# A minibinder for a pyridoxamine 5'-phosphate oxidase family protein

Target, from Mycobacterium ostraviense: MLSGSTALLAYNGHDGLPRVVPVGFYWTGDRIVVSTAPTSPKAHALSRRPQVALTIDTGSAPEEAKALLVRGLATLQTVDGVTDEYLAAARRSMDEPQLAEFEHNVRSTYKQMVRISIEPGAGRGFMTLAPAGYRCSSRT

Starting binder, 71 residues: SRYVTRHMDLADAMALLMPLNAPKEVPGLFQRLREKLRKSPDGKSATVDVKVGKRTVRFTATPDGVTMEVQ

A model of the two together, with the target as the first chain:
Amino acid sequence: MLSGSTALLAYNGHDGLPRVVPVGFYWTGDRIVVSTAPTSPKAHALSRRPQVALTIDTGSAPEEAKALLVRGLATLQTVDGVTDEYLAAARRSMDEPQLAEFEHNVRSTYKQMVRISIEPGAGRGFMTLAPAGYRCSSRT
Amino acid sequence: SRYVTRHMDLADAMALLMPLNAPKEVPGLFQRLREKLRKSPDGKSATVDVKVGKRTVRFTATPDGVTMEVQ
């Protein structure tokens, strides 16, 4: 279900107003990790306002499409170089020698990344499954 | 429906491509876009088109970052 897809990440911008952006992520088995550049607006904003919501589409056909709805708190960590989760997502997506080429290029480009960790259900968060494009529960 | 992004960092753009039908294009695309961003410091845009299945995804690199658009 959470085996490496895109999510729509909702967060509060630096001005306190809502933002929604598409993100790639890696599921560690217990948390959602989004890796990004230190200069990313989402990294800056989340350091001050860590409340997040995500939607993750799990199906491809409209009648079978489902969305995983997540609310929680983001925890940020600056990492030297490229995060292990970013490379793990790449490893899932490509084989050698393309993987080695990609890893070399990304390591030479990014001397730091920000790891954004989201644990479903942390704080007052929750996780539920709903049809894509269908209204969520009133709790949102 | 079409997928069009606002400007994003190159790493963010590549992460969005990883689960798609063209994962083998990701390393070459990363390098091409990085080179185009480096060689166009004065604000010129540069485009790269990539086939993903039967569709074409257009990447546009500018000093603000990268956008992508399904054709």
């Amino acid at each position: 279900m959470l085996s490496g897809s895109t999510a729509l990440l909702a967060y509060n911008g630096h001005d306190g107003l809502p933002r929604v952006v598409p993100v790639g992520f890696y599921w560690t088995g217990d948390r959602i990790v989004v890796s990004t550049a230190p200069t990313s607006p989402k990294a800056h904003a989340l350091s001050r306002r860590p409340q997040v919501a995500l939607t993750i589409d799990t199906g491809s056909a409209p009648e079978e499409a489902k969305a995983l709805l997540v609310r929680g708190l983001a925890t940020l960590q600056t990492v030297d170089g490229v995060t292990d989760e970013y490379l793990a997502a790449a490893r899932r997506s490509m084989d050698e020698p393309q993987l080695a080429e990609f890893e070399h290029n990304v390591r030479s480009t990014y001397k730091q990344m920000v790891r954004i960790s989201i644990e479903p259900g942390a704080g007052r968060g929750f996780m539920t499954l709903a049809p894509a494009g269908y209204r969520c529960s009133s709790r949102t | 429906s079409r997928y069009v992004t606002r400007h994003m960092d190159l790493a963010d753009a590549m992460a969005l491509l990883m689960p798609l039908n063209a994962p083998k294009e990701v390393p070459g695309l990363f390098q091409r876009l990085r080179e185009k961003l480096r060689k166009s410091p004065d604000g010129k845009s540069a485009t790269v088109d990539v086939k993903v299945g039967k569709r074409t995804v257009r990447f546009t690199a500018t000093p603000d970052g990268v956008t992508m658009e399904v054709q």

The site combines strands, helices and loops. The binder's first helix lies across target P22, T36, K42, Y86 and Y110, while its second follows target M94 and the helix carrying Q98 through T109. All structures and binding effects here are computed, and none is measured in a laboratory.

Each step mutates the binder in the reference, meaning the best design so far. Target residues are marked as such, and all others are the binder's.

## The two helices

Problem 1. A11 packs against target Y86 and Y110 and hydrogen-bonds to both through its backbone. F30 rests on target N105, V106, T109 and Y110. What does A11M/F30M do?

Solution. Predicted affinity increases, and this becomes the reference. M11 keeps alanine's contacts and also reaches target S35, T36, A37 and M113. M30 lets go of target N105, which gains a hydrogen bond to the P27 backbone. Methionine probably fills space that alanine leaves empty, though the two mutations are not tested separately.

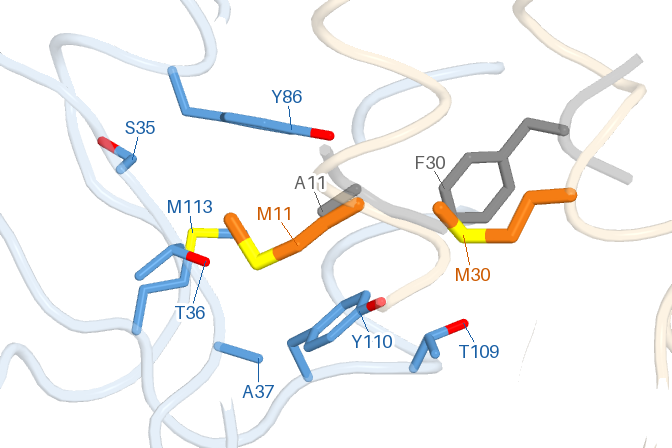
A11M/F30M near target T36, Y86, T109 and Y110, with old side chains gray, new ones orange and target residues blue. Throughout, dashed lines are the polar contacts of just the one model drawn; the discussion ignores those that don't recur across predictions.

Problem 2. In the second helix, K24 grazes target Q98 and Q31 grazes target N105. How does K24N/Q31R fare?

Solution. The modelled interaction gets much weaker, and the reference stays. No reliable binding pose emerges, which such marginal original contacts do not explain.

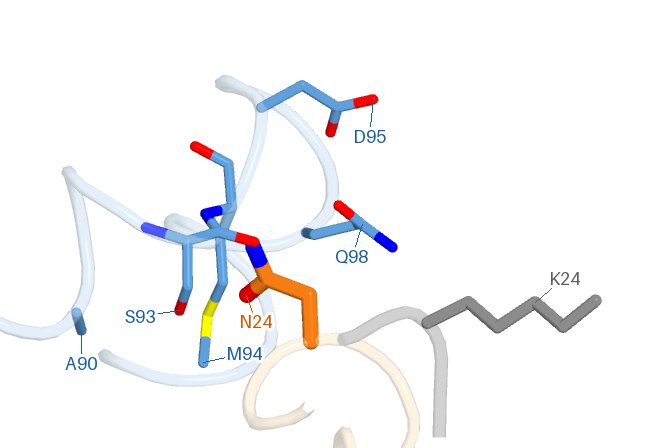
K24N, overlaid on the earlier pose, near target M94, D95 and Q98.

Problem 3. P19 packs against target S5, and Q31 still only brushes target N105. What follows from P19M/Q31R?

Solution. Predicted affinity is essentially unchanged, so neither mutation is kept. The binder shifts: M19 lies on target T6, A7, L8 and P22, R31 forms a salt bridge with target E101, and A15 meets target P22. D9 trades target A37 and Y110 for S40 and K42. Gains and losses may cancel.

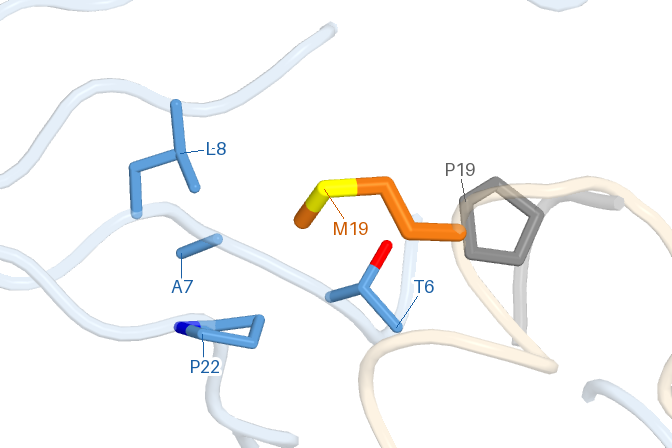
P19M near target T6, A7, L8 and P22, with the old binder overlaid on the new pose.

Problem 4. L10 is in faint contact with target Y110, as K24 is with target Q98. What happens with L10R/K24R?

Solution. This pair is expected to reduce affinity sharply and is set aside. The binder has no dependable placement. K24R preserves charge, so replacing a hydrophobic leucine with arginine is the likelier cause, but that is an inference.

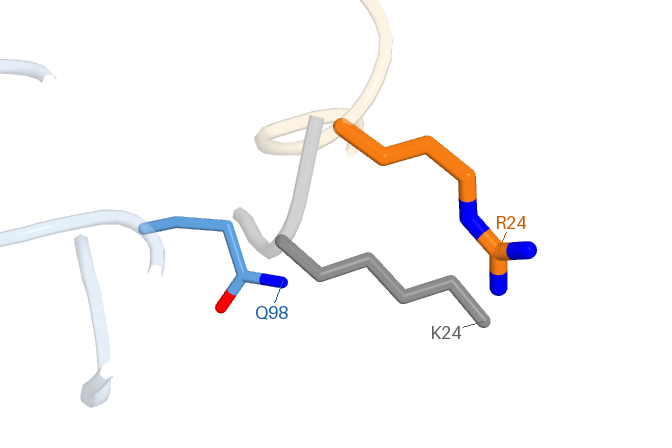
K24R beside target Q98.

Problem 5. K24 skims target Q98, while L37 has no lasting contact with the target. Where does K24N/L37K lead?

Solution. The modelled interaction gets stronger, giving a new reference. N24 hydrogen-bonds to target Q98, and K37 stays out of the interface. M30 picks up target N105, while P19 leaves target S5. The short amide may suit this polar edge, although an indirect effect of K37 is possible. Since K24N also appears in step 2, its partner mutation evidently matters.

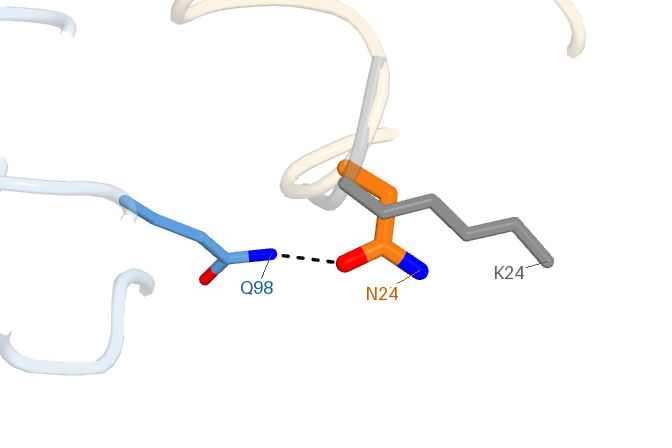
K24N next to target Q98.

## The first helix and the surface around target Y86

Problem 6. L10 lightly touches target Y110, and P19 now lightly touches target T6. What is the effect of L10A/P19L?

Solution. Predicted affinity decreases steeply, so the reference holds. The pose becomes uncertain. Both replacements of L10 accompany large losses, hinting that it supports the binder's own fold, but neither is tested alone.

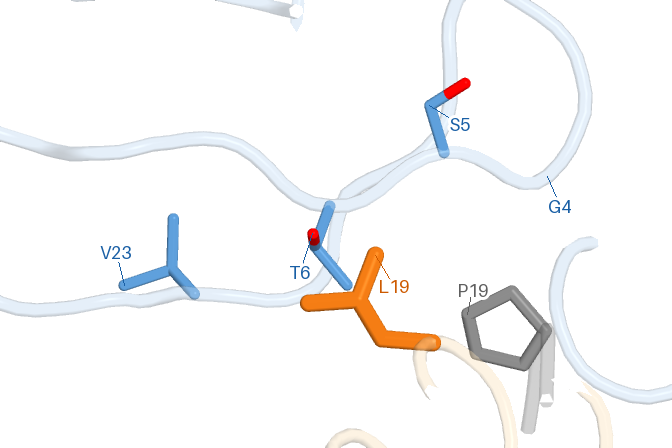
P19L, superimposed on the earlier pose, near target S5, T6 and V23.

Problem 7. M11 sits among target S35, T36, A37, Y86, Y110 and M113. G28 is just within reach of target E101 and N105. What comes of M11I/G28Y?

Solution. The modelled interaction weakens greatly, and the pair is dropped. No convincing complex forms. Isoleucine branches close to the backbone and may fit poorly where methionine extends, while a tyrosine in place of glycine could crowd the target helix.

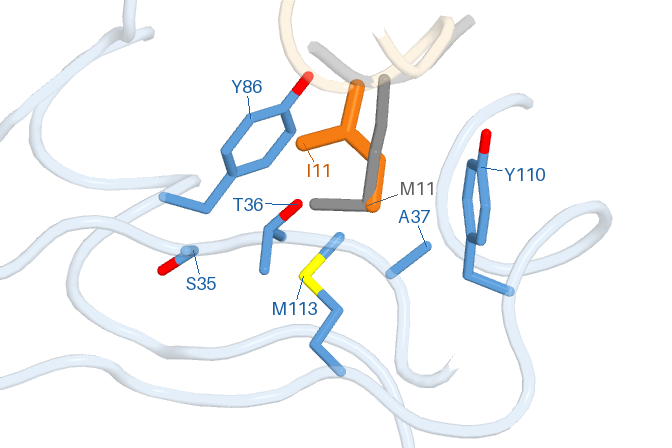
M11I among target T36, Y86, Y110 and M113.

Problem 8. R6 has no persistent target contact, whereas M11 occupies the pocket by target Y86 and Y110. What about R6V/M11H?

Solution. A large decrease in predicted affinity leaves the reference in place. The binder's position is unresolved. A rigid, polar ring may be a poor substitute for flexible methionine, though R6V could also disturb the binder.

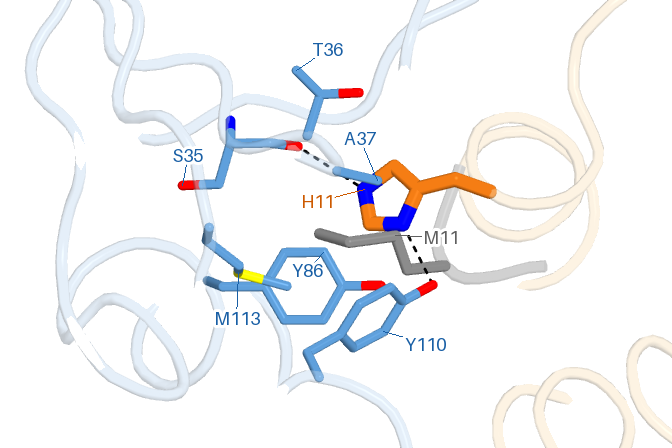
H11 in place of M11, near target S35, Y86, Y110 and M113.

Problem 9. M11 holds the same pocket. M18 packs against target Y86, A89, A90 and F102, and its backbone hydrogen-bonds to target S93. How does M11L/M18F compare?

Solution. It is expected to reduce affinity severely and is not kept. There is no trustworthy pose to inspect. Both replacements are hydrophobic, so shape may be the difficulty: leucine is branched and phenylalanine is broad.

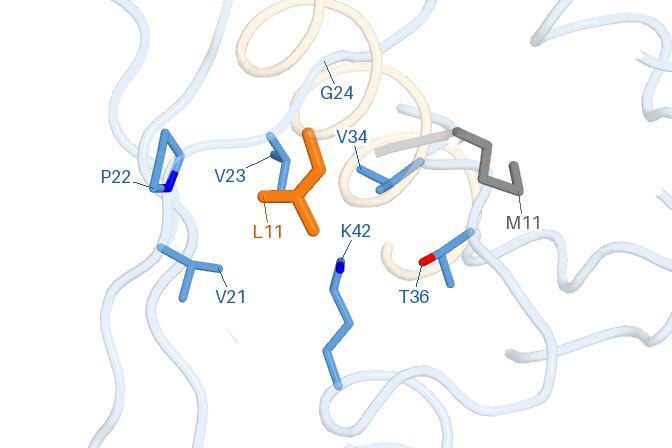
M11L, placed on the earlier pose, with target V21, P22, T36 and K42.

Problem 10. The same two methionines flank target Y86. What does M11Q/M18A bring?

Solution. Predicted affinity decreases markedly, and both methionines stay. Again no pose is well defined. Glutamine has roughly methionine's length but is polar, and alanine gives up most of the side chain at 18. Every replacement of M11 accompanies a large loss, suggesting a good fit for methionine, though each comes with another mutation.

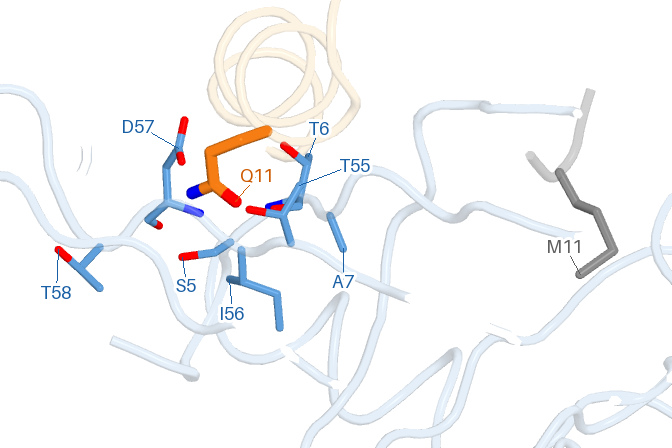
M11Q, mapped onto the earlier pose, with target S5, T6, T55 and D57.

## The charged edges

Problem 11. D12 hydrogen-bonds to target T36 and forms a salt bridge with target K42. M14 packs against target F102. What results from D12E/M14R?

Solution. The modelled interaction gets far weaker, so the reference stands. The binder finds no credible pose. D12E keeps its charge, making the new charge at 14, beside an aromatic surface, the more plausible cause.

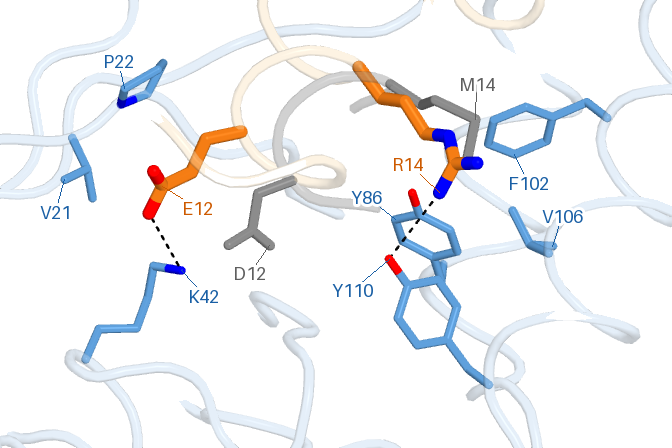
D12E/M14R near target P22, K42, Y86 and F102.

Problem 12. P19 scarcely meets target T6, and Q31 has no stable target contact. What does P19M/Q31R do in a reference that carries K24N/L37K?

Solution. Here it is expected to enhance affinity, and both mutations are carried forward. The binder shifts as in step 3, with M19 on target T6, A7, L8 and P22, A15 on target P22, and R31 paired with target E101. D9 leaves target A37 and Y110 for a hydrogen bond to target S40 and a salt bridge with target K42. The new packing and charge pairs probably help, but they do not explain why the benefit appears only on this background.

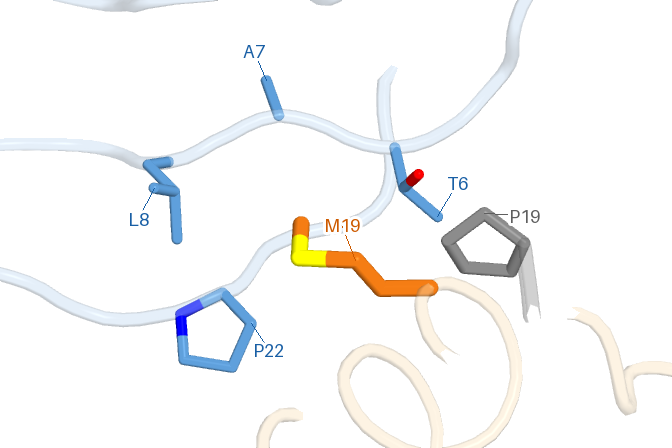
P19M against target T6, A7, L8 and P22, with the previous binder superimposed on the new pose.

Problem 13. D9 engages target S40 and K42, and R31 pairs with target E101. How does the design respond to D9N/R31Q?

Solution. Predicted affinity decreases strongly, and the pair is discarded. N9 only brushes target T36 and S40, and Q31 only brushes target E101 and N105. R34 gains a hydrogen bond to target T109. Neutral amides cannot form salt bridges, and losing both together is the likely cost.

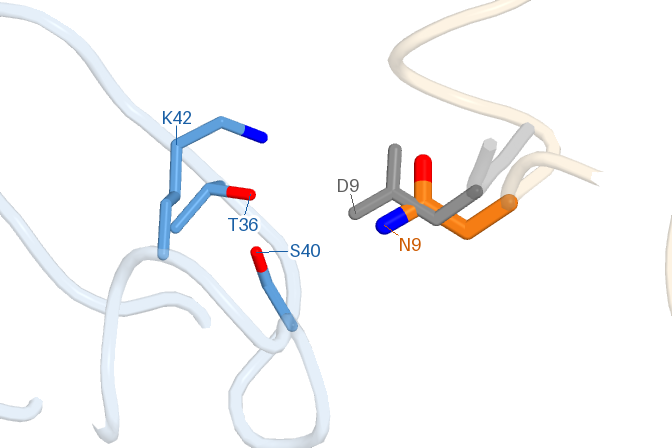
D9N beside target T36, S40 and K42.

Problem 14. D12 forms a salt bridge with target K42, while M14 now just grazes target Y86, F102 and Y110. What does D12N/M14E change?

Solution. The modelled interaction is much weaker, leaving the reference unchanged. N12 hydrogen-bonds to the backbone of target P22 and E14 to target Y86, but the salt bridge is gone and M18 loses target F102. The new bonds apparently cannot repay that. As in step 11, a charge at 14 may also sit badly among aromatic rings.

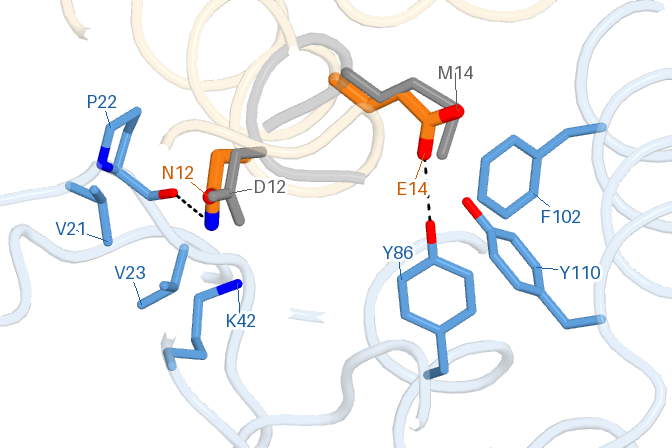
D12N/M14E near target P22, K42, Y86 and Y110.

## Around target F102 and K42

Problem 15. V26 packs against target M94 and F102, and M30 against target F102, N105 and V106. What happens under V26R/M30S?

Solution. The pair is expected to reduce affinity drastically and is not adopted. No reliable arrangement is found. A charged side chain and a small polar one probably make poor cover for this largely hydrophobic patch.

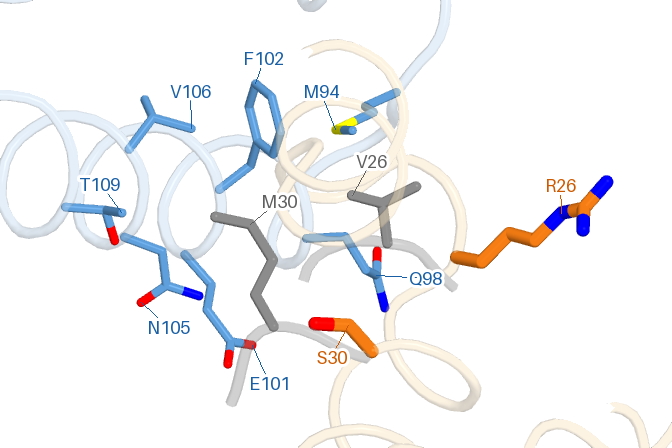
V26R/M30S, laid over the earlier pose, near target M94, F102 and V106.

Problem 16. V26 rests on target M94 and F102, and R34 now makes no consistent target contact. What is the outcome of V26S/R34Y?

Solution. Predicted affinity decreases substantially, so the reference remains. S26 keeps target F102 but loses target M94, and Y34 hardly reaches target T109. Packing also rearranges, with M14 replacing M18 on target F102. Together with step 15, this suggests that position 26 favors a nonpolar side chain, though R34Y may contribute.

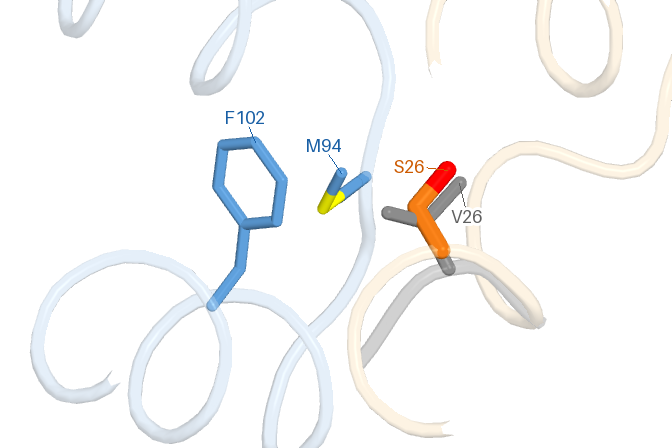
V26S beside target M94 and F102.

Problem 17. D12 pairs with target K42, and M18 packs against target F102. What follows from D12E/M18Q?

Solution. The modelled interaction gets stronger, and this becomes the reference. E12 keeps the salt bridge and also packs against target V21 and P22. Q18 lies against target T6 and hydrogen-bonds to target S93. M8 gains target P22, while P27 loses target M94. Glutamate's extra length and glutamine's amide may each help. The result also points toward M14R as the trouble in step 11, although the background differs.

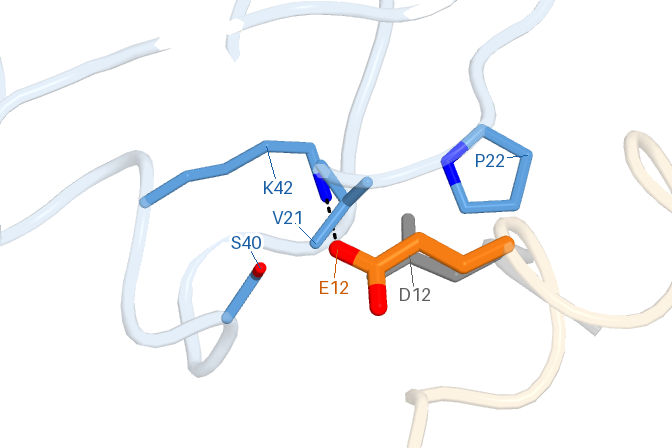
D12E near target V21, P22, S40 and K42.

Problem 18. E12 lies on target V21 and P22 and pairs with target K42, while R31 pairs with target E101. What does E12A/R31M do?

Solution. Predicted affinity decreases greatly, and the reference is retained. The pose is no longer well determined. Neither replacement can form a salt bridge, so the loss probably echoes steps 13 and 14.

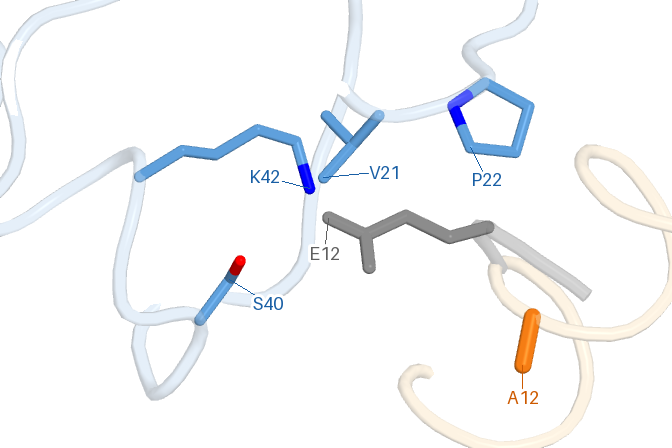
E12A, set onto the earlier pose, near target V21, P22 and K42.

## The whole interface

The best design comes from step 17 and carries A11M/D12E/M18Q/P19M/K24N/F30M/Q31R/L37K. Its predicted affinity is far higher than the starting binder's, and its interface is modelled with confidence.

Final binder: SRYVTRHMDLMEAMALLQMLNAPNEVPGLMRRLREKKRKSPDGKSATVDVKVGKRTVRFTATPDGVTMEVQ

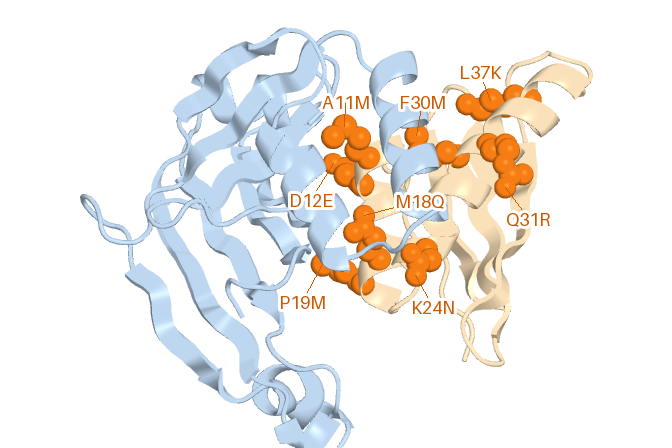
The final complex, with the target pale blue, the binder pale orange and side chains that differ from the start as orange spheres.

Because mutations come in pairs, individual preferences remain inferences. The predictions favor a nonpolar center: an unbranched methionine at 11 in the pocket by target Y86, Y110 and M113, with V26, P27 and M30 covering target F102 and its neighbors. M19 lies across target T6, A7 and L8, and joins M8, A15 and L16 around target P22.

At the edges, they favor acids at 9 and 12 facing target K42, and arginine at 31 facing target E101. Amides suit position 18, by target S93, and position 24, where N24 ends up hydrogen-bonding to target D95 and packing against target Q98.

The predictions argue against neutralizing those salt bridges, placing a charge at 14, making 26 or 30 polar, or replacing L10 or M11. They also favor retesting a mutation when its surroundings change, since the same pair can leave modelled affinity level in one design and raise it in another.